# Designing a minibinder for S-adenosylmethionine decarboxylase

A tryptophan on a helix, with an arginine one turn away, marks this site on bacterial S-adenosylmethionine decarboxylase proenzyme. Facing it is a helical minibinder of 71 residues. All structures and outcomes here come from computation, not from experiment.

Target: MIFGTHLLMELHGCPADRLVDVEWVRRLMLEAVRVAGGTYVTDVFHHFAPLGVSGVIVIAESHATVHTWPEHGYAAVDVFTCGAAFQHDVFVEMMRAGLVADRVQTRVLSRGDEG

Starting binder: SDEQEQLFRFVLRNLKALVRFAGEFEPPDRKPEFVESVFRVMLSQASSELSEEQIEELEEEYDELIEELEQ

This is the structural model for those sequences.
Amino acid sequence: MIFGTHLLMELHGCPADRLVDVEWVRRLMLEAVRVAGGTYVTDVFHHFAPLGVSGVIVIAESHATVHTWPEHGYAAVDVFTCGAAFQHDVFVEMMRAGLVADRVQTRVLSRGDEG
Amino acid sequence: SDEQEQLFRFVLRNLKALVRFAGEFEPPDRKPEFVESVFRVMLSQASSELSEEQIEELEEEYDELIEELEQ
């Protein structure tokens, strides 16, 4: 039995101005969750010195998180969901296009096991 | 069927939301590209479960929304 799935994203080559703005990162993440079929509950996003953004969205299906390193043009994103309704490919493309990534790598991990 | 109609309405609603989001937050020269790239994935995920007529309706709505977005 699998309790959920964990989508992990590596976004590379992102322009720094797309990664430094906490408001942009928050709004993009919220919309990405929404169009992928997630049900919003709450969120917390912070601007960290010197440049990065870190944030979490709680959704009814579990959560989505982001952390950005503008100085490296890099963002790490993950989504944990319980159930099959969340559309990973749509979420991935929203984040790629919104952060203007040159290259995206994804992994999907099963969470929970029979034991 | 009811499942096809529900999926069609879901995709249409999300397309309209995507266009609105791009209109508020993307630079003018990137808005059409942003919407197109996400819409094509949305449609790709849904297309095997939609009728040809429903797909044509989504494409027509997409064309209208993109035209308005560029104004």
């Amino acid at each position: 039995m699998i309790f959920g799935t964990h989508l992990l994203m590596e976004l590379h080559g992102c322009p720094a101005d797309r990664l430094v703005d906490v408001e942009w990162v928050r709004r993009l993440m919220l919309e990405a969750v929404r169009v992928a079929g997630g049900t919003y509950v709450t969120d917390v996003f912070h601007h960290f010195a010197p440049l990065g953004v870190s944030g979490v969205i709680v959704i009814a299906e579990s959560h989505a998180t982001v952390h950005t390193w503008p100085e490296h043009g890099y963002a790490a994103v993950d989504v944990f969901t319980c159930g099959a309704a969340f559309q990973h490919d749509v979420f991935v493309e929203m984040m790629r296009a919104g952060l203007v990534a040159d290259r995206v790598q994804t992994r999907v991990l099963s969470r929970g096991d029979e034991g | 069927s009811d499942e096809q109609e529900q999926l069609f309405r879901f995709v249409l609603r999300n397309l309209k939301a995507l266009v609105r989001f791009a209109g508020e937050f993307e630079p003018p020269d990137r808005k059409p590209e942003f919407v197109e790239s996400v819409f094509r994935v949305m449609l790709s995920q849904a297309s095997s479960e939609l009728s040809e007529e429903q797909i044509e309706e989504l494409e027509e709505e997409y064309d209208e929304l993109i035209e308005e977005l560029e104004q």

The binder's first helix lies against target W24, R27, L28, E31 and V35, while its second follows the target from D89 to G98. Each step mutates the template, the best design so far, and is compared with it.

1. What do V to L at position 41 and M to F at position 42 do? Prediction: affinity is far lower, and no reliable pose emerges. In the template's second helix, V41 rests on target D89, V90 and E93, and M42 on target V35 and V90. The replacements may fit poorly, but their effects cannot be separated.

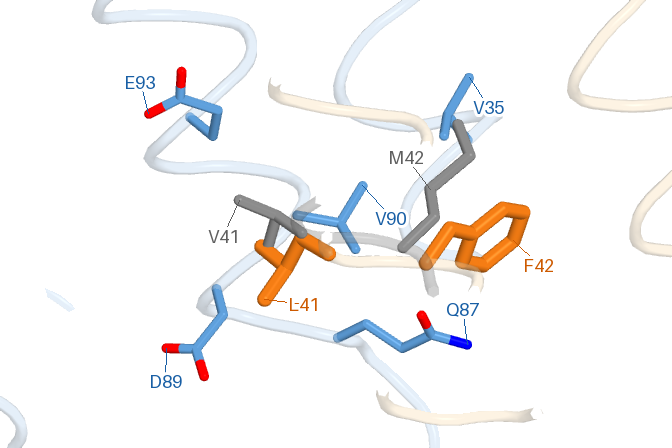
V to L at 41 and M to F at 42 near target V35, V90 and E93, with old side chains gray, new ones orange and target residues blue. The close-ups each come from a single predicted structure, whose polar contacts are dashed; the text follows the consensus of the predictions, so the two can differ.

2. What about F to Y at position 34? Prediction: binding is severely impaired, with no dependable pose. Binder F34, on the second helix, lies against target M94, A97 and G98. Tyrosine adds only a hydroxyl, which suggests that this nonpolar patch accommodates a polar tip poorly.

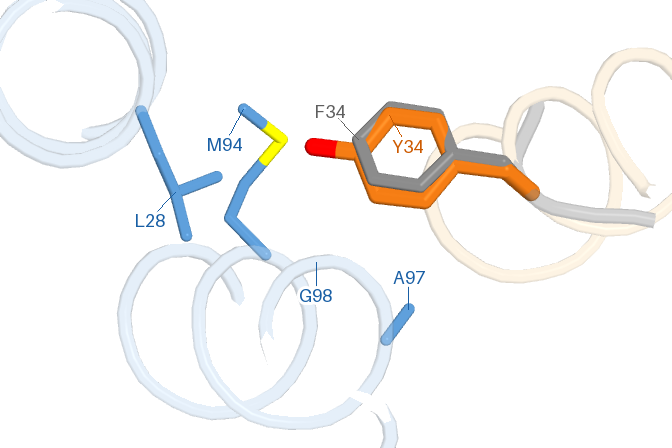
F to Y at 34, with target L28, M94, A97 and G98.

3. How does L to V at position 18 fare? Prediction: the modelled interface improves. On the binder's first helix, leucine reaches target M94, whereas valine sits against target V35. The shorter side chain may let the helix settle more comfortably while keeping a hydrophobic contact. V18 joins the template.

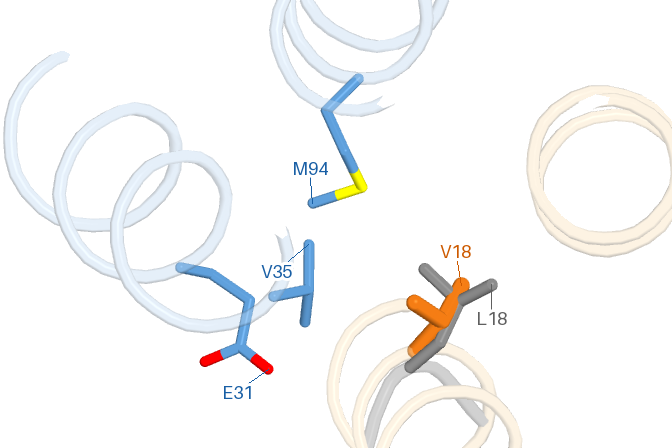
L to V at 18, with target E31, V35 and M94.

4. What follows from F to E at position 25 and V to K at position 41? Prediction: affinity is lower. Binder E25 keeps the ring's contacts with target W24 and R27 and adds a salt bridge to R27. K41 touches the same residues as valine, but binder V38 loses target E93. Complementary charges are evidently not enough for this pair.

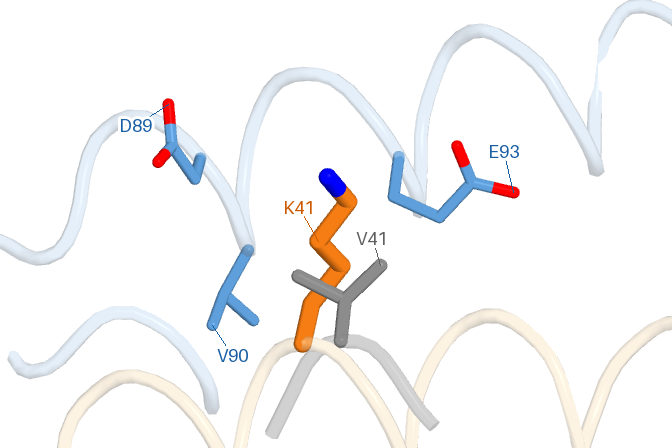
V to K at 41, with target D89, V90 and E93.

5. With V18 in place, what does F to Y at position 34 do? Prediction: the modelled interface deteriorates sharply. Tyrosine still covers target M94, A97 and G98, but binder R30 loses a hydrogen bond to the backbone of A97. The hydroxyl may disturb the local fit, and new polar contacts elsewhere do not compensate.

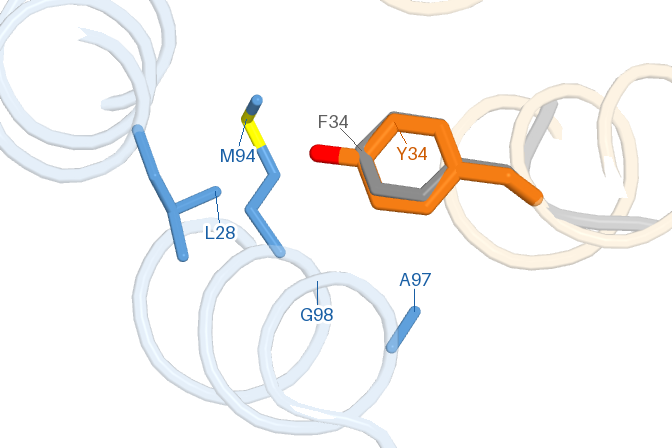
F to Y at 34, beside target M94, A97 and G98.

6. What comes of F to K at position 10 and F to H at position 25? Prediction: affinity is higher. Binder F10 leans on target Q87, which lysine only grazes. H25 keeps a ring against target W24 and R27, while binder S37 gains contact with target E93 and Q45 a hydrogen bond to target D89. More polar residues may suit these edges of the interface, though neither mutation can be credited alone. Both enter the template.

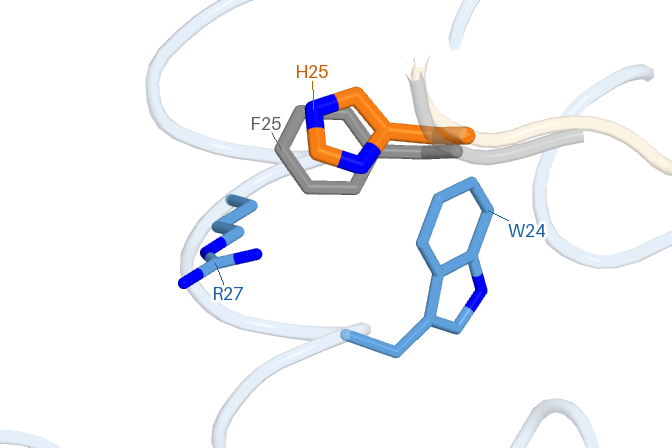
F to H at 25, with target W24 and R27.

7. How does this template respond to F to Y at position 34? Prediction: binding is impaired. Tyrosine keeps the contacts of phenylalanine and hydrogen-bonds to the backbone of target M94, which binder V18 now touches too. That bond may not repay the cost of taking a hydroxyl out of water.

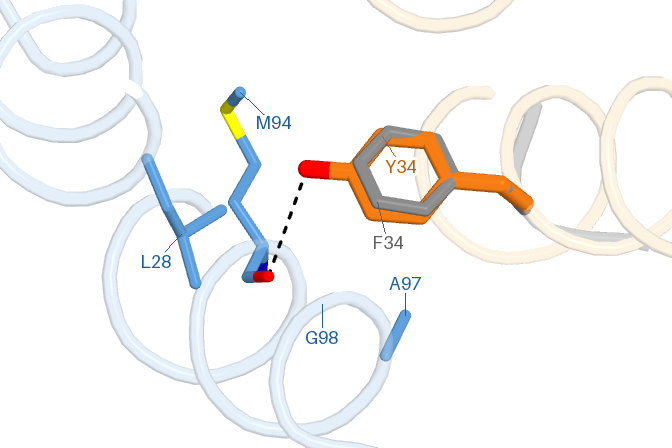
F to Y at 34, near target L28 and M94.

8. What if E to M at position 26 accompanies F to Y at position 34? Prediction: the modelled interface deteriorates. In the loop between the binder's first two helices, methionine trades a salt bridge with target R18 for contact with target W24. Y34 keeps the usual neighbors, while binder V38 loses target E93. Tyrosine alone already lowers predicted affinity, so the share due to M26 is unclear.

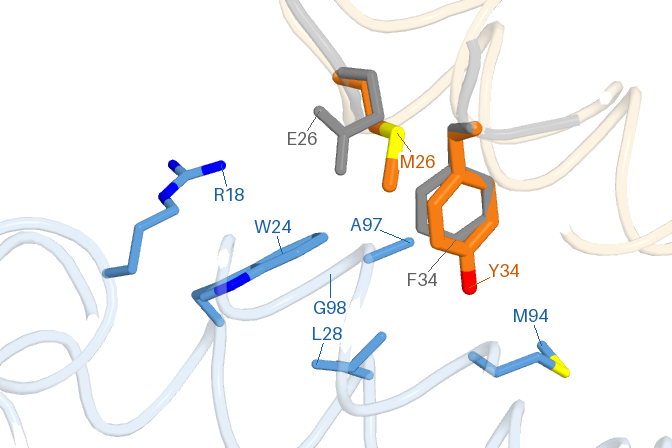
E to M at 26 and F to Y at 34, with target R18, W24, M94 and A97.

9. And F to Y at position 34 with S to A at position 47? Prediction: affinity is lower. Binder Y34 hydrogen-bonds to the backbone of target M94 but now packs only against A97 and G98. Position 47, farther along the second helix, has no lasting target contact as either residue, so tyrosine is the likelier cause.

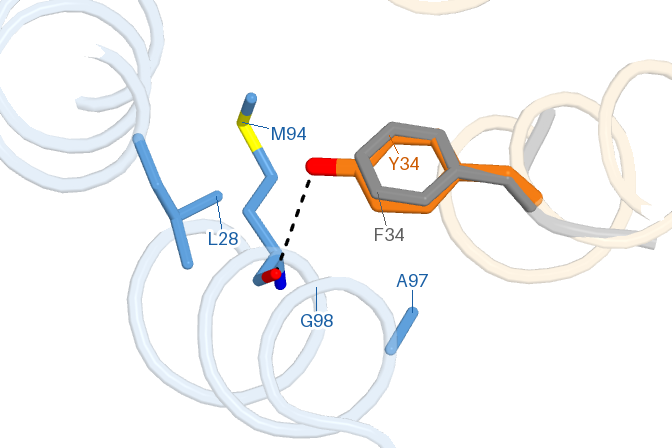
F to Y at 34, with target M94, A97 and G98.

10. What happens with R to Q at position 30 and F to Y at position 34? Prediction: binding is strongly impaired. Glutamine removes a positive charge near target R18, but also gives up the contact binder R30 makes with target V100. Y34 again bonds to the backbone of target M94. The drop exceeds that for tyrosine alone on this template, suggesting that arginine's long side chain is useful despite the repulsion.

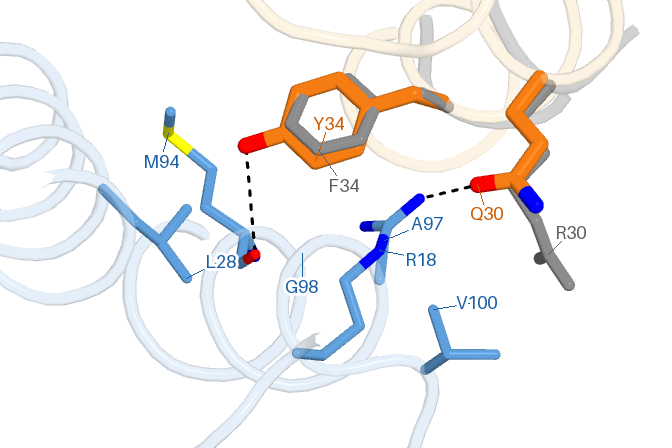
R to Q at 30 and F to Y at 34, with target R18, M94 and V100.

11. Where do F to L at position 21 and E to F at position 26 lead? Prediction: affinity is much lower, and the binder adopts a different pose. In the template, F21 nestles among target W24, R27, L28 and E31, and E26 pairs with target R18. Now L21 meets target H63, and F26 meets target S54, V56 and H67. Losing both ring and salt bridge may unmoor the binder.

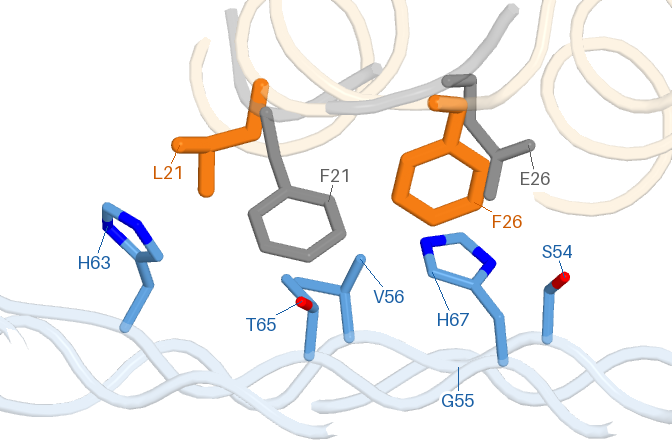
F to L at 21 and E to F at 26 near target S54, V56, H63 and H67, with the old binder laid onto the new pose.

12. What is the effect of E to A at position 56? Prediction: affinity is essentially unchanged. Neither side chain on the binder's third helix makes a persistent contact with the target. The template keeps E56.

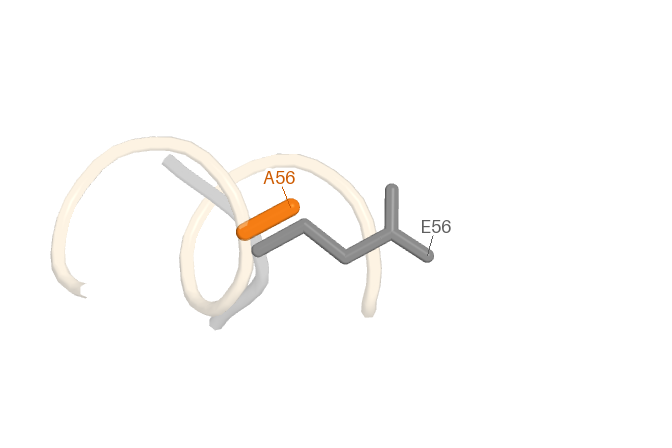
E to A at 56, with no target residue close enough to draw.

13. How do H to D at position 25 and V to W at position 41 fare? Prediction: the modelled interface deteriorates greatly. Binder D25 keeps target R27 but loses W24, while W41 brings a bulky ring to target D89, V90 and E93. Despite new contacts elsewhere, binder N14 loses its hydrogen bond to the backbone of target V35, and R30 leaves target V100. Either mutation could be shifting the helices.

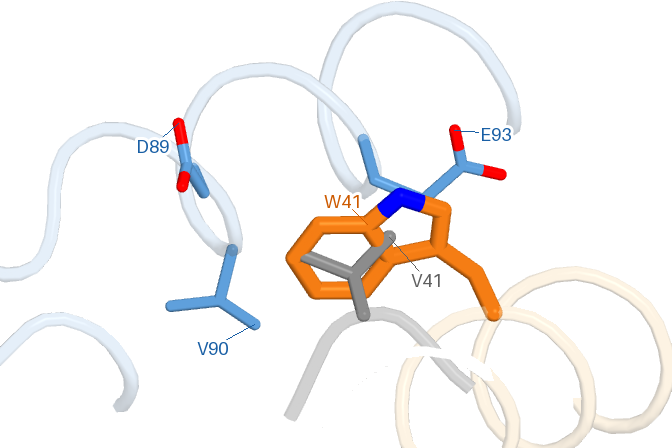
V to W at 41, with target D89, V90 and E93.

14. What about F to I at position 34 with S to E at position 44? Prediction: binding is impaired. Isoleucine touches target M94 and A97 but no longer G98, and binder position 44 makes no regular contact before or after. Glycine has no side chain, so a flat ring probably covers it better than a branched group can.

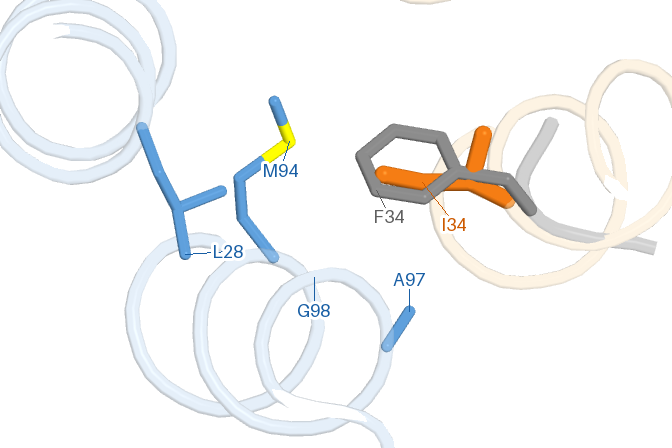
F to I at 34, with target L28, M94, A97 and G98.

15. What does F to K at position 21 do? Prediction: affinity falls steeply, leaving no trustworthy pose. Lysine replaces the binder's ring against target W24 and L28 with a flexible, charged chain. Although target E31 offers an opposite charge, aromatic packing seems to matter more here.

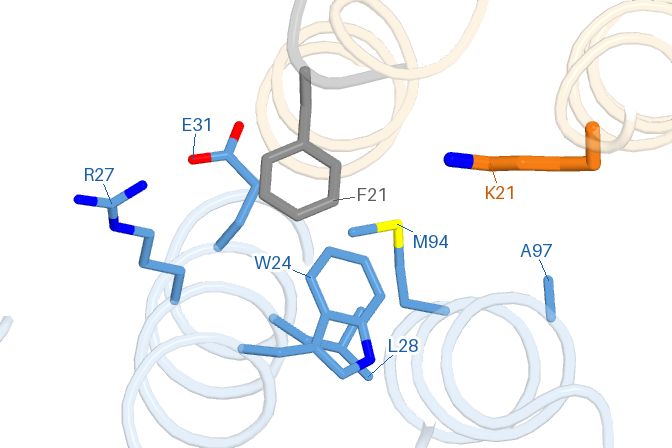
F to K at 21, laid onto the earlier pose, with target W24, R27, L28 and E31.

16. What follows from V to S at position 41 and M to K at position 42? Prediction: binding is badly impaired, and the pose becomes uncertain. Both original binder residues cover target V90, and M42 also reaches V35. A small hydroxyl and a charged chain are probably poor partners for these valines.

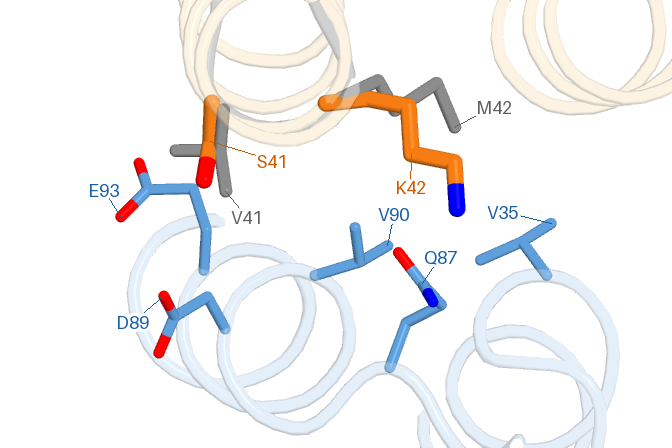
V to S at 41 and M to K at 42, laid onto the earlier pose, with target V35, V90 and E93.

17. How about F to H at position 21 with Q to H at position 45? Prediction: affinity is far lower, with no convincing pose. Histidine puts a smaller, polar ring where binder F21 meets target W24 and L28, and replaces the glutamine that hydrogen-bonds to target D89. Either change could be responsible.

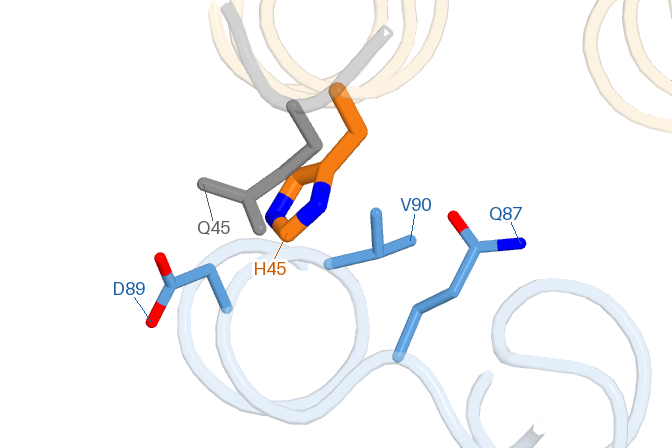
Q to H at 45, with target Q87, D89 and V90.

18. What comes of N to D at position 14 and F to I at position 34? Prediction: the modelled interface deteriorates heavily. Binder N14 hydrogen-bonds to the backbone of target V35, whereas aspartate hardly reaches that residue. I34 again misses target G98. The loss is greater than in step 14, plausibly because aspartate cannot donate a hydrogen bond as asparagine does.

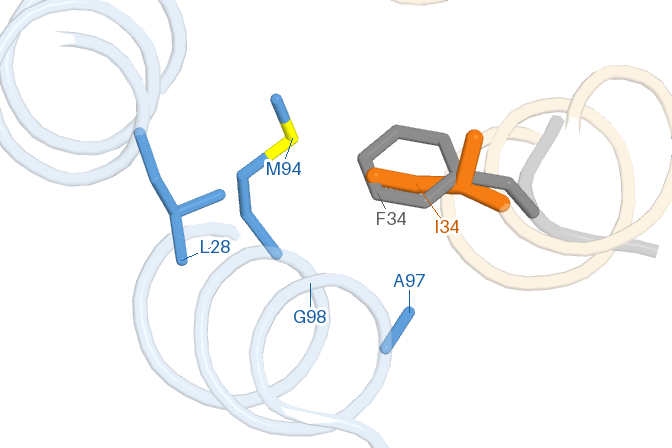
F to I at 34, beside target M94, A97 and G98.

The best design is the template from step 6, carrying L to V at position 18, F to K at position 10 and F to H at position 25. It has a confidently modelled interface and higher predicted affinity than the starting binder.

Final binder: SDEQEQLFRKVLRNLKAVVRFAGEHEPPDRKPEFVESVFRVMLSQASSELSEEQIEELEEEYDELIEELEQ

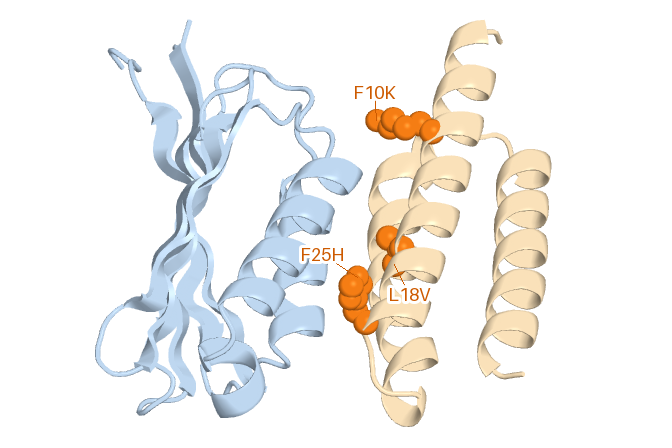
The final complex, with the target pale blue, the binder pale orange and side chains that differ from the start as orange spheres.

## What this target wants from a binder

The predictions favor two phenylalanines on the binder: F21 against target W24, R27, L28 and E31, and F34 over target M94, A97 and G98. Around them, they favor valine over leucine at 18, and K10 with H25 as a pair. Binder V38, V41 and M42 supply hydrophobic cover for target M94, V90 and V35.

The favored design also keeps N14 bonded to the backbone of target V35, E26 paired with target R18, R30 against target V100, S37 bonded to target E93 and Q45 to target D89. Support for these positions, and for V41 and M42, comes from paired mutations or modelled contacts alone.

The predictions argue against lysine at 21 and against tyrosine at 34, even when it gains a hydrogen bond. Less directly, they disfavor isoleucine at 34, acidic residues at 14 and 25, and larger or more polar replacements at 41 and 42.